# Reading the interface between a minibinder and an NTF2 family protein

The target, a nuclear transport factor 2 family protein from Myxococcota: MKRRAFLVLAAGAVPTVAFAQRSWHGIEIPPENEWEGPRPPRPPVGDANERAERLFAAILADDPEQARDFFFPQEPFRVLKGIADPDRYWNVLWGHYERDIHRLHAEIPAGATFERLEMTRRGGWVDRREEANAIPYWASRHDWIHYRVGEQARRFEIRTLINWGPRWYVTHLTP

The starting binder, 69 residues long: MSRYTIVQEVSRLYPGDPFVDIEVMVFDGDEVVYEKEVFLPVEVAERVARRYQEFAEEYVRELRERERR

The site on the target includes a helical face (Y89, V92, L93, H96), strand residues R141, R159 and H172, and a loop carrying E130, E131 and A132. The binder meets it mainly with its second and third strands and its helix. Below, residues numbered under 70 are the binder's and the rest are the target's.

All structures and outcomes here are computer predictions, not measurements. Each trial edits the template, meaning the best design so far.

## The binder's strands and helix

Problem: Trial 1 combines F19Y, F39H, R47Q and R51F. F19 rests on target Y89 and V92, and F39 on V92, L93, H96 and H172, while both arginines only graze the target. Would these edits make a poorer predicted binder?

Solution: Yes, far poorer, with no reliable pose. Adding polarity to two rings on a largely hydrophobic face may be costly, but no edit is isolated.

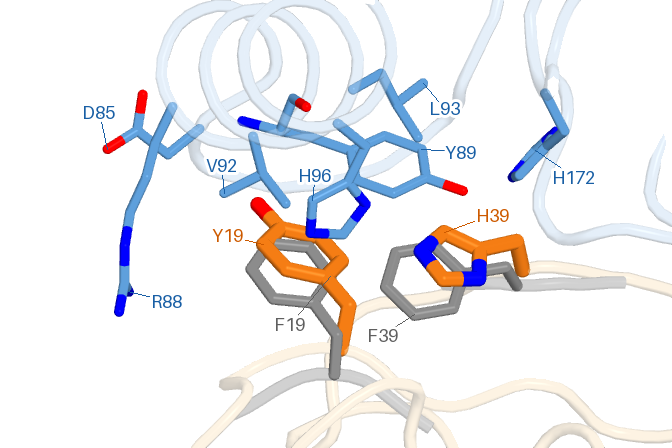
F39H and F19Y near target Y89, V92, L93 and H96, with old side chains gray, new ones orange and target residues blue. In every panel, a dashed line is a polar contact in that particular model; the discussion ignores those that don't recur across predictions.

Problem: Trial 2 pairs F39R with F55V. F39 lies against the helical face, and F55, in the binder's helix, touches target E130. Is the variant predicted to be less sticky?

Solution: Yes, much less. V55 still touches E130, but R39 leaves the helical face for H172 and P175. A charged chain probably replaces the ring poorly, though F55V may contribute.

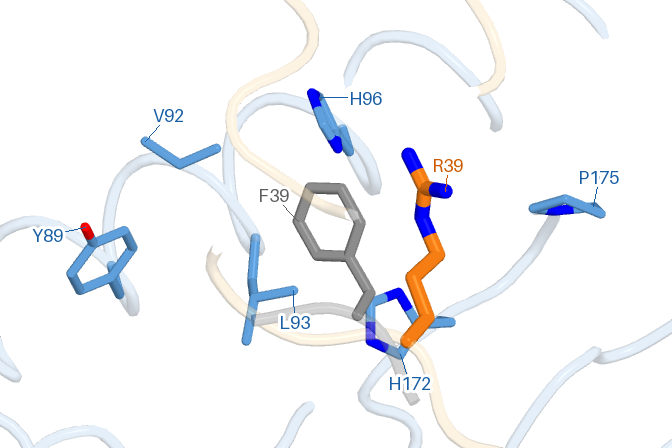
F39R with target Y89, V92, L93, H96, H172 and P175.

Problem: Trial 3 makes F55K alone, replacing the ring that leans on target E130. Is this a better predicted binder than the template?

Solution: Yes, and it becomes the template. K55 keeps the E130 contact and forms a salt bridge with D127. A flexible, positive side chain plausibly suits this acidic loop better than a ring does.

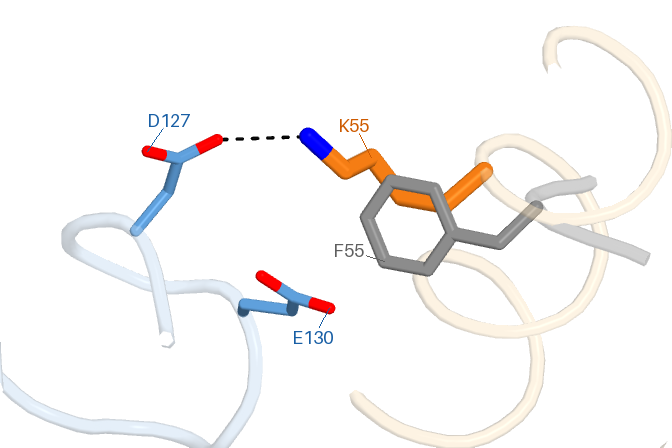
F55K beside target D127 and E130.

Problem: Trial 4 makes L40I in the third strand, where leucine touches target Y89. Where does the prediction land relative to the template?

Solution: On par, so the edit is not kept. I40 only brushes Y89 and E131, suggesting that the leucine's contact contributes little.

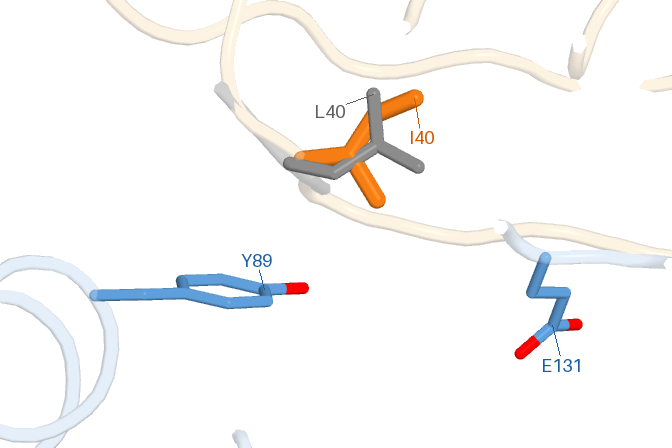
L40I with target Y89 and E131.

Problem: Trial 5 combines F39A and Y52D. F39 covers the helical face, while Y52 lies against target E130 and E131 and hydrogen-bonds to the latter. Is tighter binding predicted?

Solution: No, far weaker, and no dependable pose emerges. Alanine removes a large hydrophobic surface, and aspartate brings negative charge to an acidic loop. Either could be responsible.

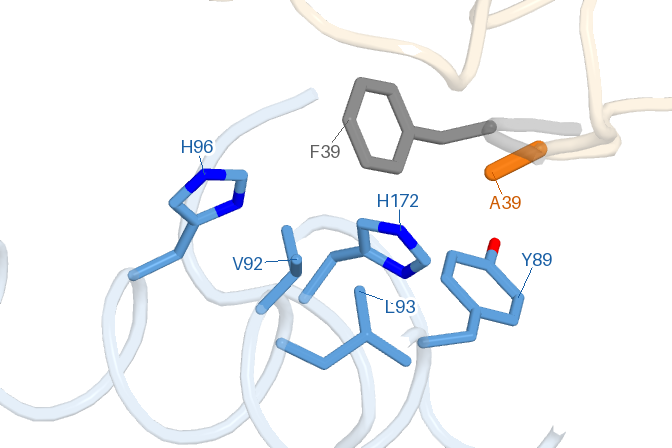
F39A with target Y89, V92, L93, H96 and H172.

Problem: Trial 6 makes F19H, K36E, R51F and Y52R. F19 touches target Y89 and V92, K36 bonds to E130 and the W125 backbone, R51 touches E130, and Y52 bonds to E131. Does predicted complementarity improve?

Solution: No, it worsens greatly, leaving the pose uncertain. K36E would turn an attraction to E130 into repulsion, but it is only one suspect.

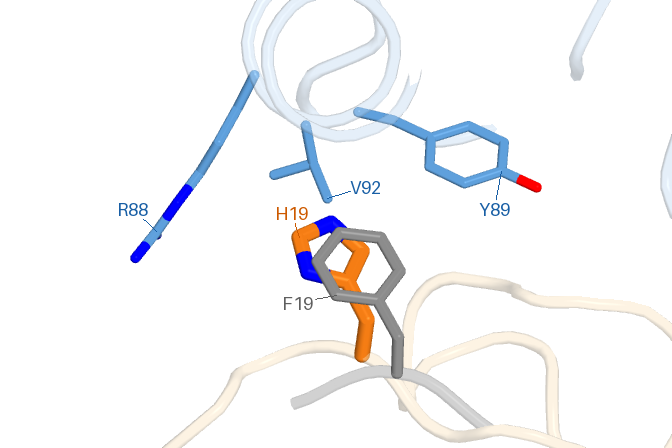
F19H near target R88, Y89 and V92.

Problem: Trial 7 makes F19I, F39V, V48G and R51Q. The phenylalanines meet the helical face, V48 sits on target E131 and A132, and R51 on E130. Would the result be a poorer predicted binder?

Solution: Yes, by a wide margin, again without a trustworthy pose. Every side chain shrinks and glycine can loosen a helix, so the damage may be cumulative.

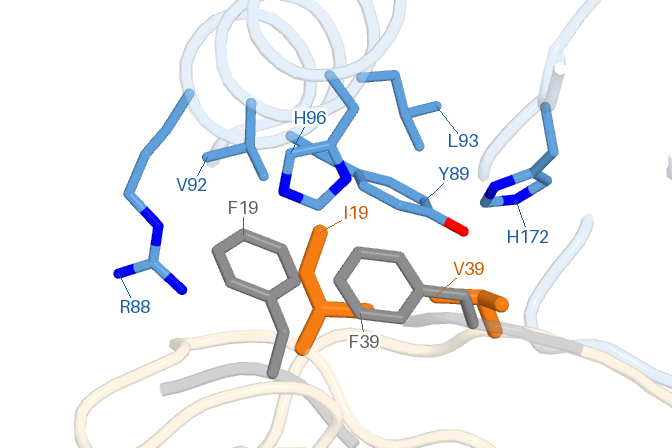
F39V and F19I laid onto the template's pose, near target Y89, V92, L93, H96 and H172.

## Around target Y89 and H172

Problem: Trial 8 pairs F39Y with P41M. Besides its ring contacts, F39 makes a backbone hydrogen bond to target Y89, and P41 touches I83 and Y89. Does predicted stickiness fall?

Solution: No, it rises, and both edits join the template. The pose shifts. Y39 lies against R159 and H172, with a backbone bond to H172, while M41 takes over the bond to Y89 and touches Y89 and V92. Binder F19 reaches L93, and K55 loses D127. Unlike proline, methionine has a backbone NH to donate, which may favor this arrangement, but the edits are not tested separately.

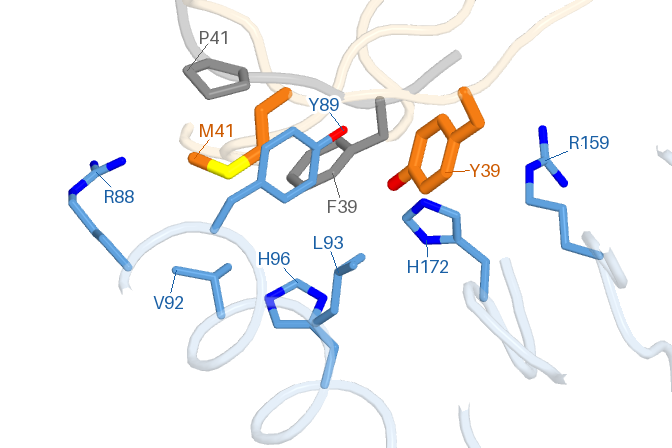
F39Y and P41M with target Y89, V92, R159 and H172.

Problem: Trial 9 makes Y39S, removing the ring that meets target R159 and H172. Is this the better predicted binder?

Solution: No, it is poorer. S39 keeps the backbone bond to H172 but loses the packing, and binder D21 loses its salt bridge to R159. The ring appears to supply something the backbone alone cannot.

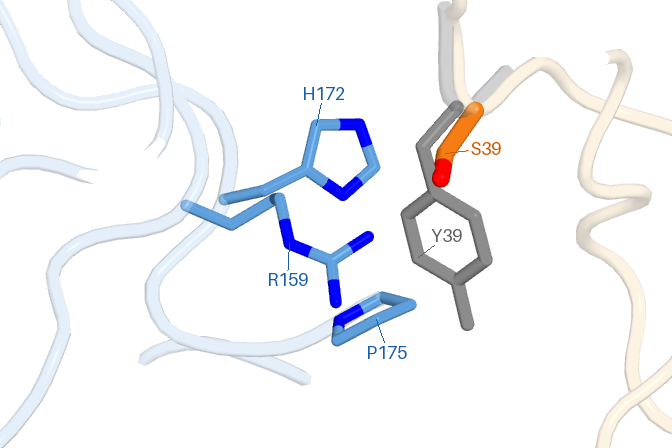
Y39S with target R159, H172 and P175.

Problem: Trial 10 makes F19K, E35K, V38T and E43L. F19 now spans target V92, L93, H96 and H172, and V38 touches E131 and R141. E35 pairs with R122, and E43 with R88. Where does the prediction land?

Solution: Below the template. K19 hydrogen-bonds to H96 and H172, T38 bonds to E131 and R141, and L43 touches Y89. However, both glutamates' salt bridges vanish, and the lysines sit near like charges, K19 by R99 and K35 by R122. Those costs probably outweigh the new bonds.

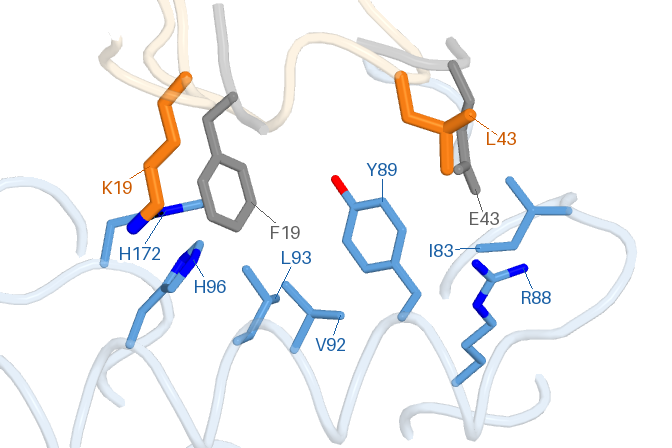
F19K and E43L with target R88, Y89, H96 and H172.

## The binder's helix and the residues around F19

Problem: Trial 11 makes Q53R at a helix position with no lasting target contact. Is tighter binding predicted?

Solution: No, it is essentially unchanged, and the template stays. R53 finds no steady partner either, which likely explains the indifference.

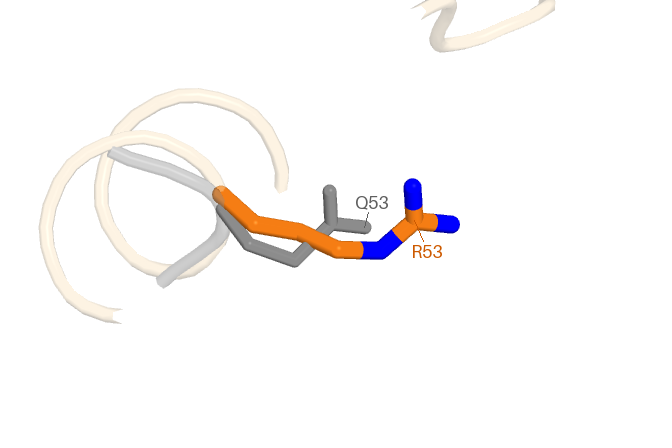
Q53R, with no target residue close enough to draw.

Problem: Trial 12 makes Y14Q, F19L, Y39T and L40N. Loop residue Y14 hydrogen-bonds to target R99, F19 covers the helical face, Y39 meets R159 and H172, and L40 touches E131. Does the predicted fit improve?

Solution: No, it worsens. Q14 loses touch, L19 reaches Y89, V92 and H96, and T39 meets H172 and P175. N40 bonds to Y89 and the E131 backbone, but binder M41 loses its bond to Y89. The new bonds seem not to repay the loss of three aromatic rings.

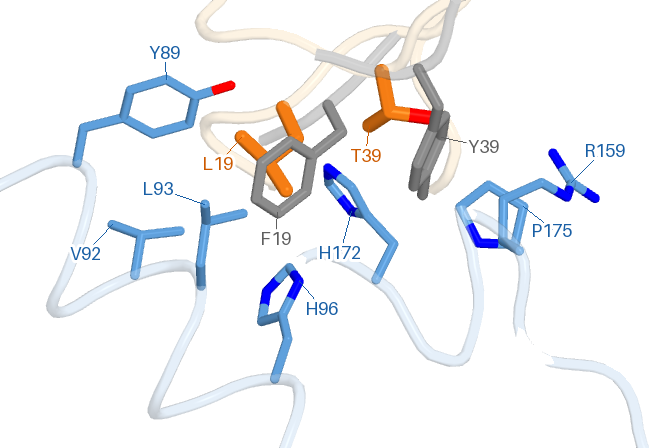
F19L and Y39T with target Y89, V92, H96, H172 and P175.

Problem: Trial 13 makes F19T alone, replacing the ring on target V92, L93, H96 and H172. Would this be a poorer predicted binder?

Solution: Yes, far poorer. T19 merely skims Y89, V92 and H96. With the edit isolated, this is the clearest evidence that position 19 needs a side chain large enough to cover the face.

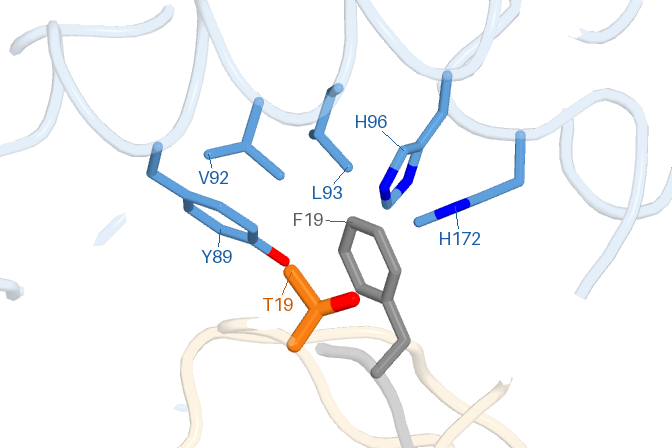
F19T with target Y89, V92, L93, H96 and H172.

## The target's E130 loop and nearby arginines

Problem: Trial 14 pairs D21G with Y52Q. D21, in the second strand, forms a salt bridge with target R159, while Y52 touches and hydrogen-bonds to E131. Is the variant predicted to be less sticky?

Solution: Yes, much less. Neither replacement holds a steady contact, and the salt bridges from binder K36 to E130 and binder E37 to R122 also go. Losing support in two separate places is a likely cause, though their shares are unknown.

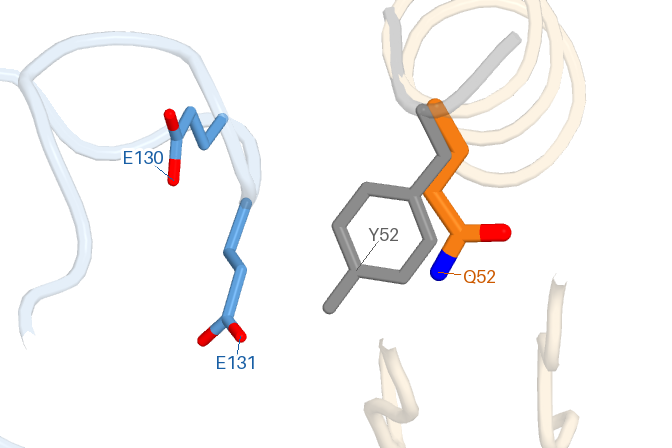
Y52Q beside target E130 and E131.

Problem: Trial 15 makes V48L, enlarging a helix residue that sits on target E131 and A132. Is this a better predicted binder than the template?

Solution: No, a far poorer one. L48 touches the same residues, but binder R47 loses G82 and A132, and binder V38 loses R141, while other bonds to the loop appear. The larger side chain may disturb a close fit, though the contacts do not fully explain so large a drop.

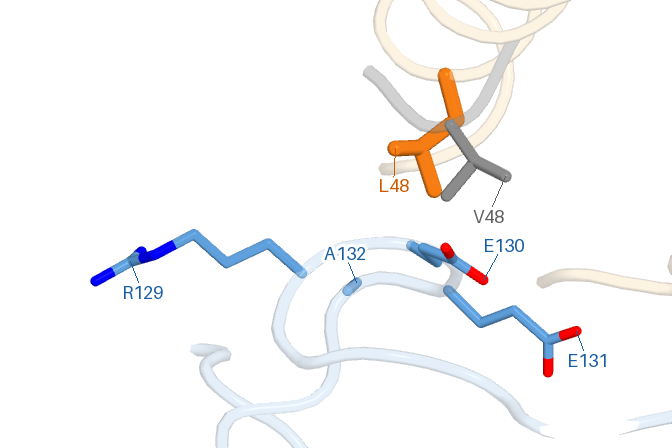
V48L against target R129, E130, E131 and A132.

Problem: Trial 16 makes R47Y. The arginine bonds to the backbone of target G82 and touches A132. Where does the prediction land?

Solution: On par, so R47 stays. Y47 gives up the bond and lies against R129 and A132, apparently an even trade.

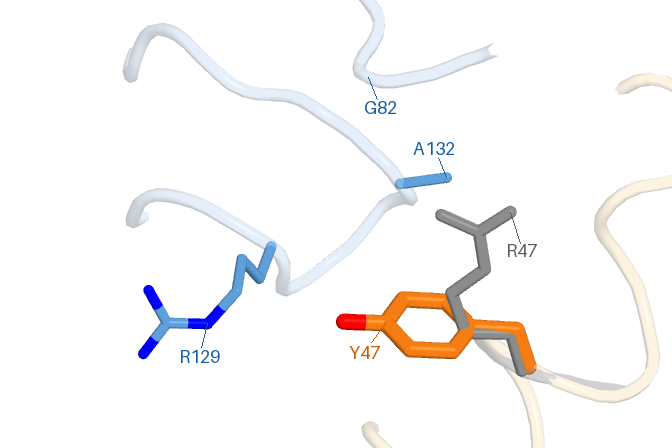
R47Y with target G82, R129 and A132.

Problem: Trial 17 makes E9K, V44L, Q53R and K55L. E9 and Q53 have no steady target partner, V44 touches target A132, and K55 now pairs with E130. Is tighter binding predicted?

Solution: Yes, and all four edits enter the template. L44 extends to I83 and Y89 while keeping A132. L55 rests on E130, so a charge there is evidently not essential. K9 and R53 make no lasting contact. Better filling by L44 is a plausible reason, but no trial isolates it.

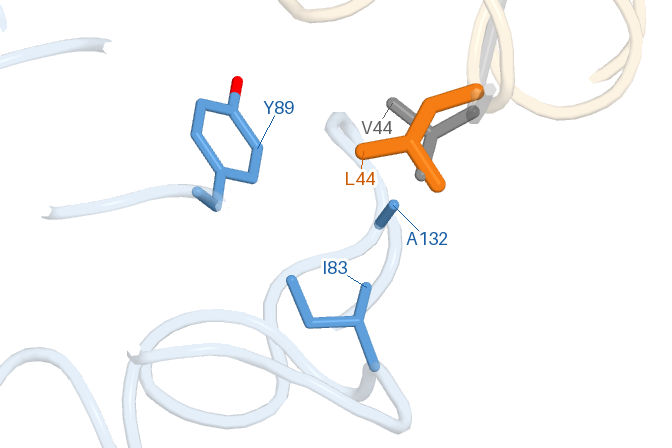
V44L with target I83, Y89 and A132.

Problem: Trial 18 makes D21E, E37R, E43H and R51K. D21 pairs with target R159, E37 with R122 and R159, and E43 with R88, while R51 touches E130. Does predicted complementarity improve?

Solution: No, it worsens sharply, and the template stays. R37 keeps its bonds to H142 and the backbone bond to R141, but puts positive charge beside R122. E21 hardly reaches R159, H43 touches Y89, and K51 stays on E130. The lost salt bridges probably account for much of the decline.

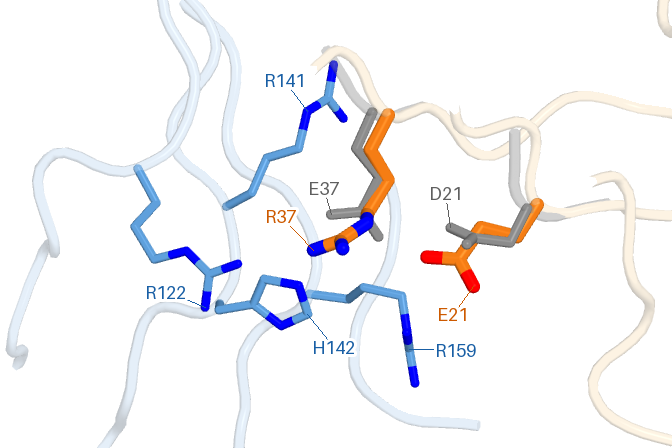
E37R and D21E with target R122, R141, H142 and R159.

## What this target wants

The best design comes from trial 17 and differs from the start by E9K, F39Y, P41M, V44L, Q53R and F55L. It is predicted to bind far better than the starting binder, with a confidently modelled interface.

Its sequence: MSRYTIVQKVSRLYPGDPFVDIEVMVFDGDEVVYEKEVYLMVELAERVARRYRELAEEYVRELRERERR

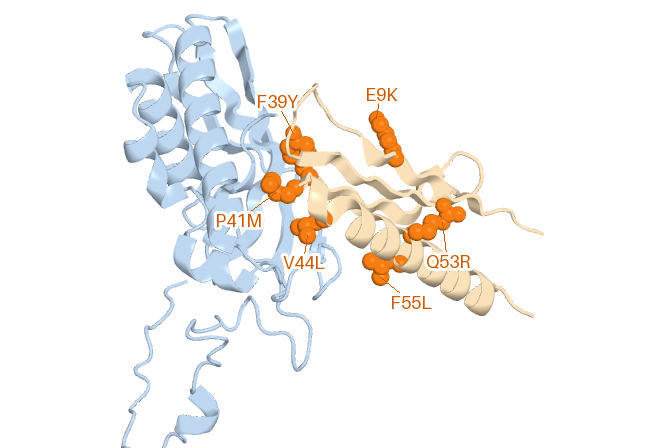
The final complex, with the target pale blue, the binder pale orange and side chains that differ from the start as orange spheres.

The predictions favor aromatic rings at two binder positions: F19 across the target's helical face, and Y39 against R159 and H172. Beside them, M41 and L44 provide hydrophobic cover around Y89, although each arrives with other edits.

The favored designs also match charges, with binder D21, E37 and E43 facing the target's arginines and K36 facing E130. Along that loop they keep a compact valine at 48 and a hydrogen-bonding tyrosine at 52. Position 55 accepts lysine or leucine, and the single edits at 40, 47 and 53 make little difference.

The predictions argue against small polar residues at 19 or 39 and against leucine at 48. Less directly, since the evidence comes from combined edits, they discourage removing Y52 or placing positive side chains beside the target's arginines.